# Minibinder against the Ig-like domain-containing protein from Kitasatospora

The target is an Ig-like domain-containing protein from the bacterium Kitasatospora, and the sequence shown may be one domain of it. The binder is a 63-residue minibinder. Structures and outcomes alike are computed, so every effect below is a plausible prediction that no experiment has checked.

Target sequence: MRRISTALTALAATAATLLPASAGAADFGRPGAAADPNPNFAVDCATTGGGVQQTESWLFKPAPSTDGRSVSATHRTSYRGCSGSAKSTLNQNAPVTWNSSCTDPFPDSTTETVTYTWDTGDTTTVNFDKVTVTKEAGGNVIRFRMKSTGTVTAGSGVGKAVTRNTLFDPVGSGCDKDSTEVFGVTADFTIG

Starting template: MVEELGFDLDNSKLVWQYHKSYPNSDSYVYVYRDKDDEERRLLVSIAVYNSGTIEVELDLWEA

Predicted starting complex, target first:
Amino acid sequence: MRRISTALTALAATAATLLPASAGAADFGRPGAAADPNPNFAVDCATTGGGVQQTESWLFKPAPSTDGRSVSATHRTSYRGCSGSAKSTLNQNAPVTWNSSCTDPFPDSTTETVTYTWDTGDTTTVNFDKVTVTKEAGGNVIRFRMKSTGTVTAGSGVGKAVTRNTLFDPVGSGCDKDSTEVFGVTADFTIG
Amino acid sequence: MVEELGFDLDNSKLVWQYHKSYPNSDSYVYVYRDKDDEERRLLVSIAVYNSGTIEVELDLWEA
Repeated sequence: MRRISTALTALAATAATLLPASAGAADFGRPGAAADPNPNFAVDCATTGGGVQQTESWLFKPAPSTDGRSVSATHRTSYRGCSGSAKSTLNQNAPVTWNSSCTDPFPDSTTETVTYTWDTGDTTTVNFDKVTVTKEAGGNVIRFRMKSTGTVTAGSGVGKAVTRNTLFDPVGSGCDKDSTEVFGVTADFTIG
Repeated sequence: MVEELGFDLDNSKLVWQYHKSYPNSDSYVYVYRDKDDEERRLLVSIAVYNSGTIEVELDLWEA
């Protein structure tokens, strides 16, 4: 079971009055009341209006190397403040393997299957049949734009279209290490 | 006894941070990794609204 601790200033009264203790994490740790599939399930997890950010990461073991090497890559998702049928999801995929270099840590084109567990107890299995990665230069930094499209294939919302658009930071100082985690912010995620 | 998340911030290292300003808020993300167990990490997502309201979300990841 996961519980939320709020870490704030030394002023206990400030912490008690200003912070929601538990939003999306309150649904962690109790094994599910499995929901009956909701065929009308739909969500929108955009960051354009501000608020709590939608994030993703990839944990690499080993980290990408300068010349490229086989890595085990684990995709993690933390979406908060979604609208529609659910507010939040926390997900970790099973590892997948690819050849990864520090300048090209992600395949240019691939597929992915993700089963999201939402705060409502709904699950959505999405088959992203098109995942593309392009480089975006900005300042002295190259980031990786991962755009994905797919369809819900099981659970709530079967048949609905899914899009996902996340900008990942470079590998940076994690290059050539025993492991590294590459983080990104998701600009858009929609089901339906 | 309430089980906290069990994450010791004093025994952790900041491994990623993010900030963006919006018209009505500032958004922050901080990720901390446990110094003794690389599989444990805490993601802290904070929105500070112009109204003075602060929203905090915590996501603990563990093996």

## The site

The binder lies across several target strands and the loops beside them. The target's N-terminal strand, R2 to L8, mixes arginines with greasy residues such as I4. The loop from T47 to Q53 is rich in glycine and offers mostly backbone and small surfaces. Charge is spread around the site: K61, R76 and R80 are positive, D169 and E181 negative. F183 and V185 add a hydrophobic patch.

In the starting template, the binder's W16 and Y18 cover that patch, Y22 and S27 reach the glycine-rich loop, and D59 and W61 sit near R76, R80 and L90. Each trial below mutates the current template, which is replaced only when a trial ranks higher.

## Trial 1: E38A + R41F

E38 is a loop residue that hydrogen-bonds to the target's S179. R41, on strand 3, bonds to S57 and forms a salt bridge with E181, but also sits close to R76, which has the same charge. The mutations replace both with uncharged side chains.

The pair ranks lower, and the template stays. A38 has no steady contact with the target, while F41 packs against E181 and F183. A likely reason is that the lost polar and charged contacts outweigh the new packing, though the two mutations can't be separated.

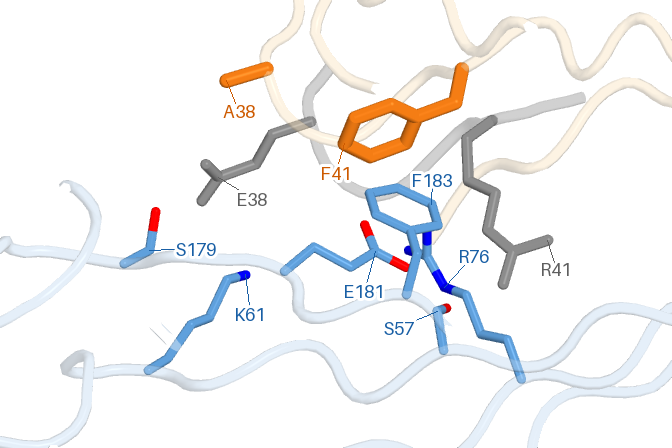
E38A + R41F, with the old side chains in gray, the new ones in orange and target residues including S57, E181 and F183 in blue. Here and below, any dashes link polar atoms that lie close in one sampled model; the text follows the consensus of the predictions, so the two can differ.

## Trial 2: E39D

E39 is a loop residue in a salt bridge with the target's K61. The mutation keeps the negative charge on a shorter side chain.

Predicted binding is stronger, and E39D joins the template. D39 keeps the salt bridge with K61, while Y22 and S27 lose some contact with Q53. Keeping the charge fits the result, but the contacts don't explain the gain itself.

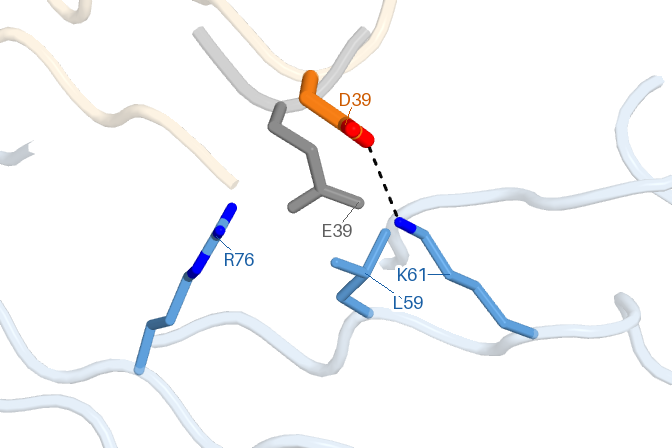
E39D beside the target's L59, K61 and R76.

## Trial 3: Y18R + L58Y

Y18, on strand 1, packs against the target's Q53 and V185. L58, on strand 4, makes only marginal contact with R80. One mutation brings a positive charge to the hydrophobic patch, the other an aromatic ring to the edge strand.

The double mutant ranks far lower, so the template is unchanged. R18 gains a salt bridge with D169 and still touches V185, but comes near R143, another positive charge. Y58 packs on T6, and its backbone pairs with that of I4. Repulsion from R143 may contribute, although the trial doesn't show which mutation is responsible.

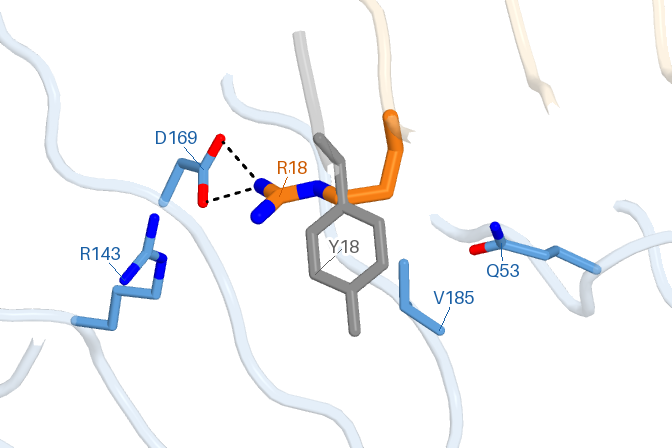
Y18R near the target's Q53, R143, D169 and V185.

## Trial 4: N24K

N24 is a loop residue with no steady contact with the target. Lysine makes it longer and positively charged.

Predicted binding is essentially unchanged, and the template stays. The backbone of K24 now pairs with that of the target's G49, while Y22 loses its hydrogen bond to the backbone of T47. One contact gained and one lost may roughly cancel.

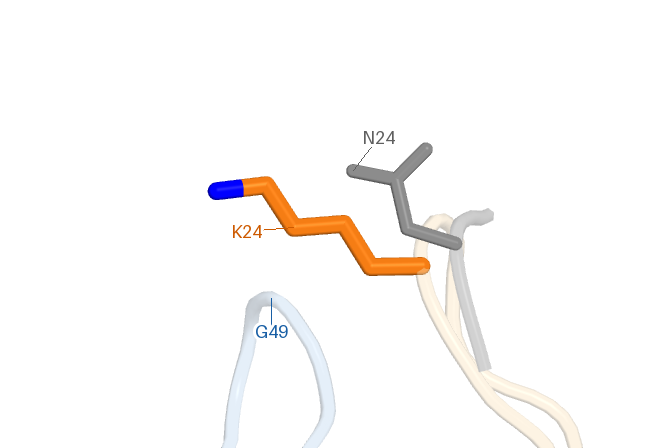
N24K beside the target's G49.

## Trial 5: W16G + E62Q

W16, on strand 1, packs against the target's F183 and V185 and hydrogen-bonds to D169. E62, near the C-terminus, only grazes R76. The mutations remove a large aromatic side chain and neutralize a charge.

The pair is predicted to diminish binding severely, and the template stands. The model finds no reliable placement for this variant, so its new contacts can't be read. Losing the whole indole side chain from a hydrophobic patch is a plausible cause, but E62Q is not ruled out.

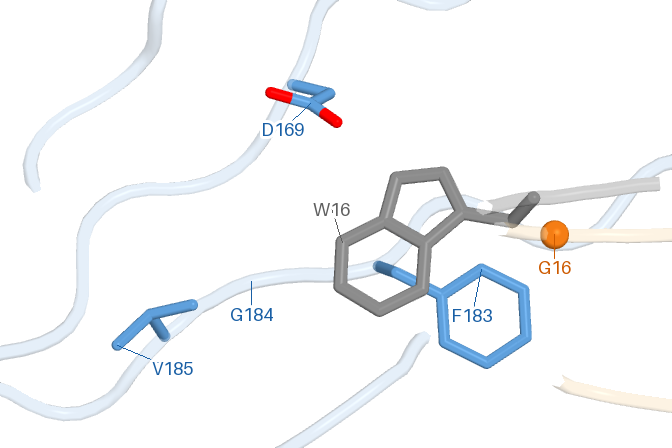
W16G at the target's D169, F183, G184 and V185.

## Trial 6: Y22F

Y22, on strand 1, packs along the target's T47 to G50 and hydrogen-bonds to Q53 and to the backbone of T47. Phenylalanine keeps the ring but drops the hydroxyl.

The variant ranks lower, and the template remains. F22 still packs on T48, G49, G50 and Q53, but both hydrogen bonds are gone. As this is a single mutation, the missing hydroxyl is the likely reason, although the binder also shifts in its pose.

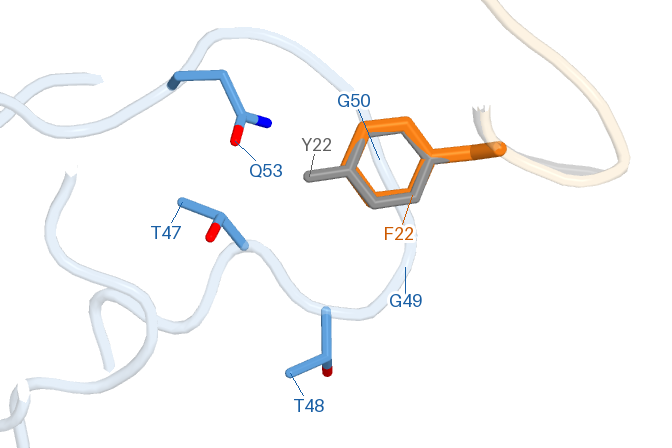
Y22F at the target's T47, T48, G49, G50 and Q53, with the old binder laid onto the new pose.

## Trial 7: Y18M + E55Q

Y18 again starts out packed against the target's Q53 and V185. E55, on strand 4, packs on V52. Methionine is greasy but not aromatic, and glutamine removes a charge at nearly the same size.

Predicted binding is weaker, and the template is kept. M18 touches Q53 but no longer V185, whereas Q55 keeps its contact with V52. The reduced packing at position 18 may matter, though this pair alone doesn't isolate it.

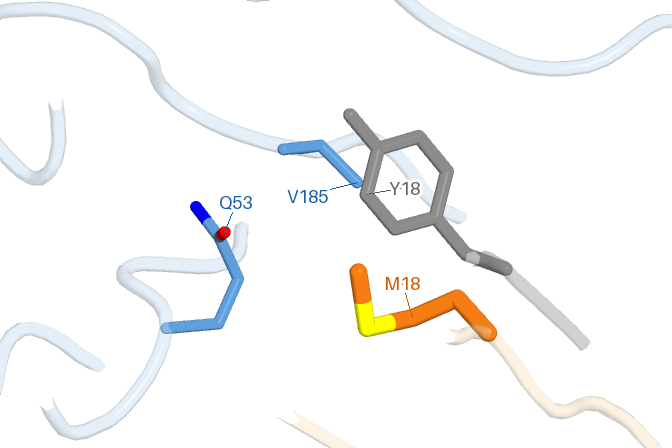
Y18M beside the target's Q53 and V185.

## Trial 8: K35L + R41S

K35 is a loop residue with no steady contact with the target. R41 bonds to S57 and E181 while sitting close to the like-charged R76. Serine is small, polar and neutral.

This pair is predicted to boost binding, and both mutations enter the template. L35 still makes no steady contact, and S41 only skims R76 and E181. Relief from the repulsion between R41 and R76 is a reasonable inference, but the contribution of K35L remains unknown.

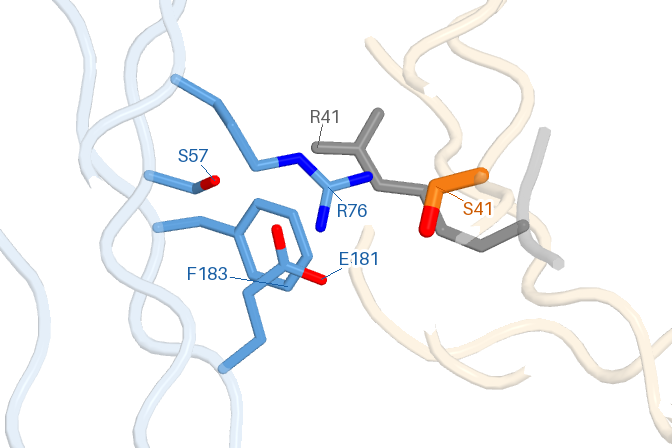
R41S among the target's S57, R76, E181 and F183.

## Trial 9: L5V

L5 is a loop residue that packs on the target's R2 and R3, with a backbone hydrogen bond to R2. Valine is slightly smaller and equally greasy.

The variant ranks about level, and the template does not change. V5 packs on I4 instead, and Y22 and S27 lose contacts with Q53. The similar hydrophobic character probably explains the tolerance.

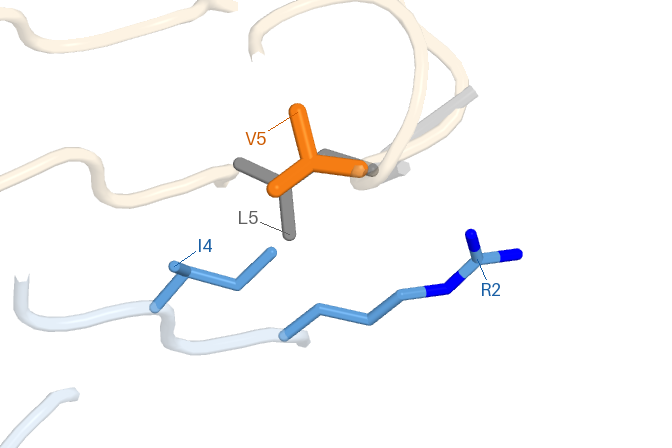
L5V beside the target's R2 and I4, with the old binder laid onto the new pose.

## Trial 10: L5V + V29L

The same L5V is joined by a mutation at V29, a strand 2 residue that packs on the target's Q53. Leucine is one carbon larger.

Again there is little to separate variant and template in predicted binding, so the template stays. V5 packs on I4, and L29 still packs on Q53. Both swaps keep a greasy side chain, which likely accounts for the small effect.

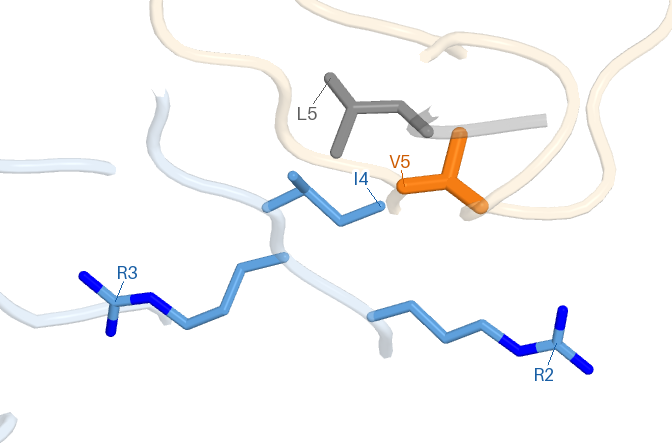
L5V near the target's R2, R3 and I4.

## Trial 11: N24K + L58Y

N24 has no steady contact with the target, and L58 barely reaches R80. Both mutations have appeared before, but not together.

The combination ranks higher and becomes the template. The backbones of K24 and Y58 pair with those of G49 and I4, and Y58's backbone also bonds to R80. Elsewhere, D59 gains a salt bridge with R3. N24K alone made little difference in trial 4, so Y58 may matter more, but its listed bonds come from backbone and don't show what the tyrosine side chain adds.

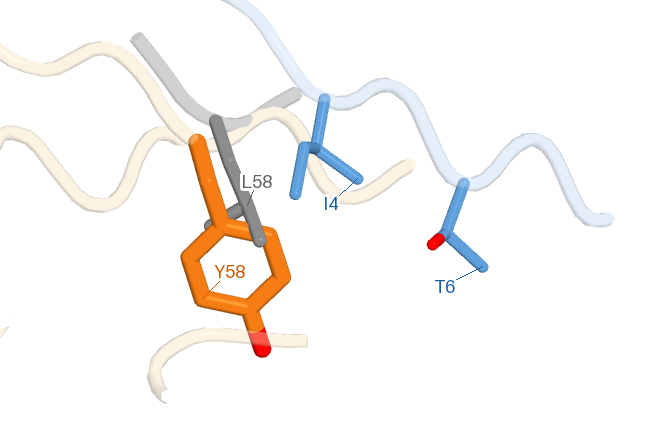
L58Y beside the target's I4 and T6.

## Trial 12: K24N + S41R

K24 pairs through its backbone with the target's G49, and S41 hydrogen-bonds to E181. The mutations return both positions to their starting residues.

Predicted binding is much weaker, and the template holds. N24 loses its contact, while R41 regains the salt bridge with E181 and again sits close to R76. Repulsion between the two arginines is a likely factor, as in trial 8, but the pair leaves the shares unsettled.

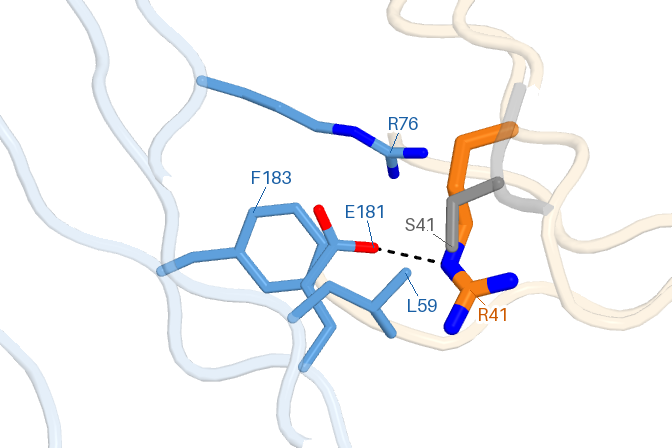
S41R near the target's L59, R76, E181 and F183.

## Trial 13: Y58N + L60Q

Y58 and L60, both on strand 4, pair through their backbones with the target's I4 and R2. The mutations put polar amides at both positions.

The variant ranks far lower, leaving the template in place. It has no dependable modelled pose, so no new contacts can be described. Loss of hydrophobic character on this strand may be involved, at either position or both.

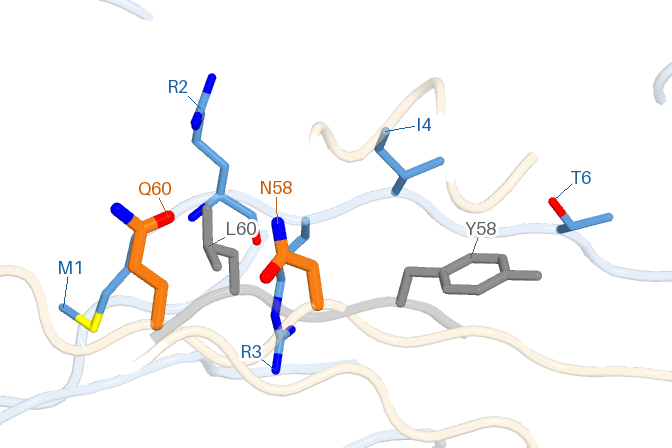
Y58N + L60Q near the target's R2, I4 and T6, with the variant laid onto the earlier design's pose.

## Trial 14: E4Q + E62W

E4 packs on the target's I4. E62 now forms a salt bridge with R2 and a backbone hydrogen bond to Q92. Both mutations remove a negative charge.

The pair is predicted to diminish binding, and the template stays. Q4 has no steady contact, and W62 keeps only the backbone bond to Q92. The lost charge pairing with R2 is a plausible reason, though E4Q may also contribute.

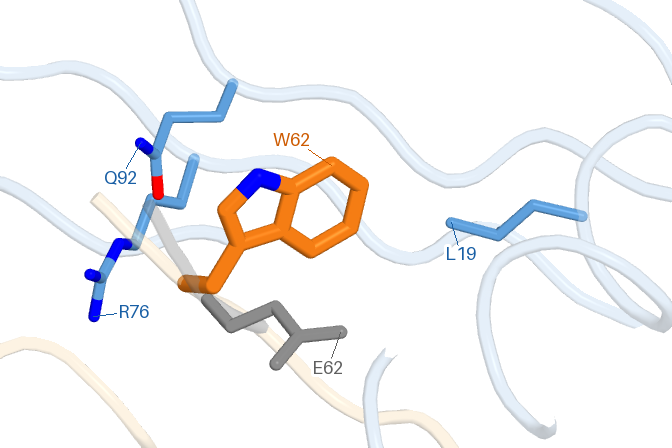
E62W near the target's L19, R76 and Q92, with the old binder laid onto the new pose.

## Trial 15: T53S + E55Q

T53, on strand 4, lies at the margin of the target's L8, T9 and A10, while E55 packs on V52. Both mutations are modest in size.

Predicted binding holds steady, and the template is retained. S53 has no steady contact, and Q55 still packs on V52. Little contact was at stake at position 53, which may be why the change is tolerated.

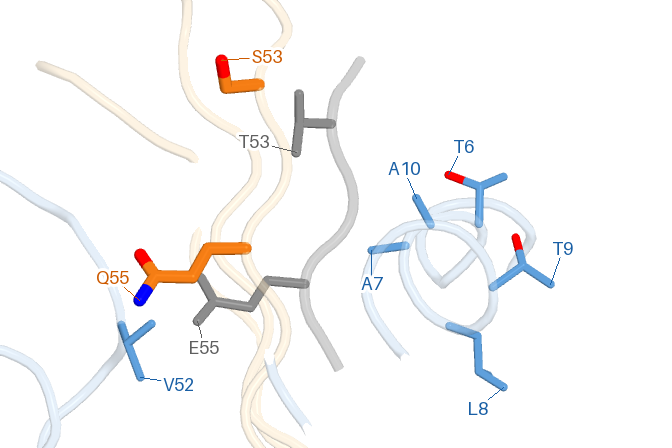
T53S + E55Q beside the target's L8, T9, A10 and V52.

## Trial 16: K24T + L60D

K24 and L60 pair through their backbones with the target's G49 and R2. Threonine is shorter and neutral, and aspartate puts a charge in place of a greasy side chain.

The double mutant ranks far lower, so the template is final. T24 still reaches G49, now through its side chain, but D60 hardly meets R2. Swapping leucine for a charged residue is the more suspect change, though the trial doesn't isolate it.

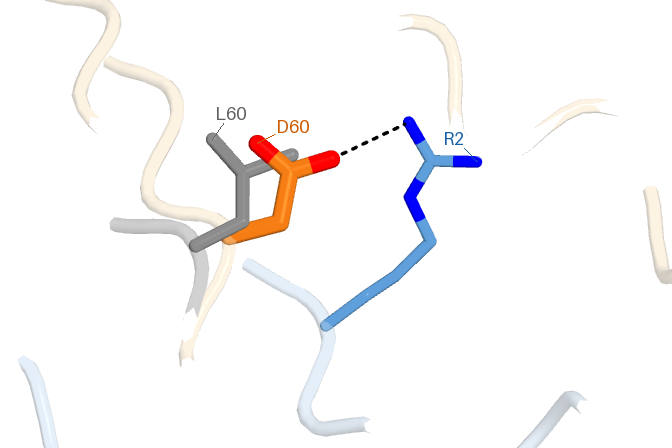
L60D beside the target's R2.

## The final design

The best design is the template from trial 11, carrying N24K, K35L, E39D, R41S and L58Y. It ranks far above the start.

Final sequence: MVEELGFDLDNSKLVWQYHKSYPKSDSYVYVYRDLDDEDRSLLVSIAVYNSGTIEVEYDLWEA

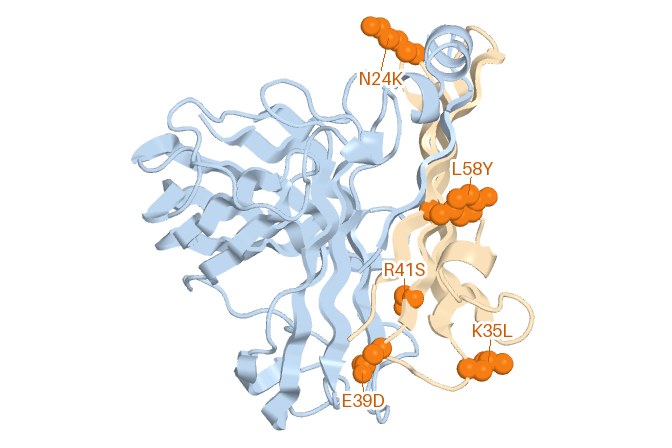
The whole final complex, with the target in pale blue, the binder in pale orange and the side chains that differ from the start as orange spheres.

## What this target wants from a binder

The predictions favor aromatic residues on strand 1. W16 and Y18 cover the target's F183 and V185, and no replacement tried at either position helped, though each came with a second mutation. Y22 has the clearest lesson: its ring alone is not enough, and the hydroxyl appears to matter.

Charge is best matched to the target's neighbors. An acid at position 39 suits K61, with aspartate preferred to glutamate. At position 41, a small polar serine looks better than arginine, which sits too near R76, or phenylalanine, though every trial there was paired.

On strand 4, tyrosine at 58 and leucine at 60 are the safer choices. Polar or charged replacements at 60 accompany large predicted losses, again always in pairs. Positions 5 and 29 accept similar greasy residues, and E55Q looks tolerable. What to avoid, as far as these predictions go, is stripping W16, adding arginine near the target's own arginines, and placing polar groups at position 60.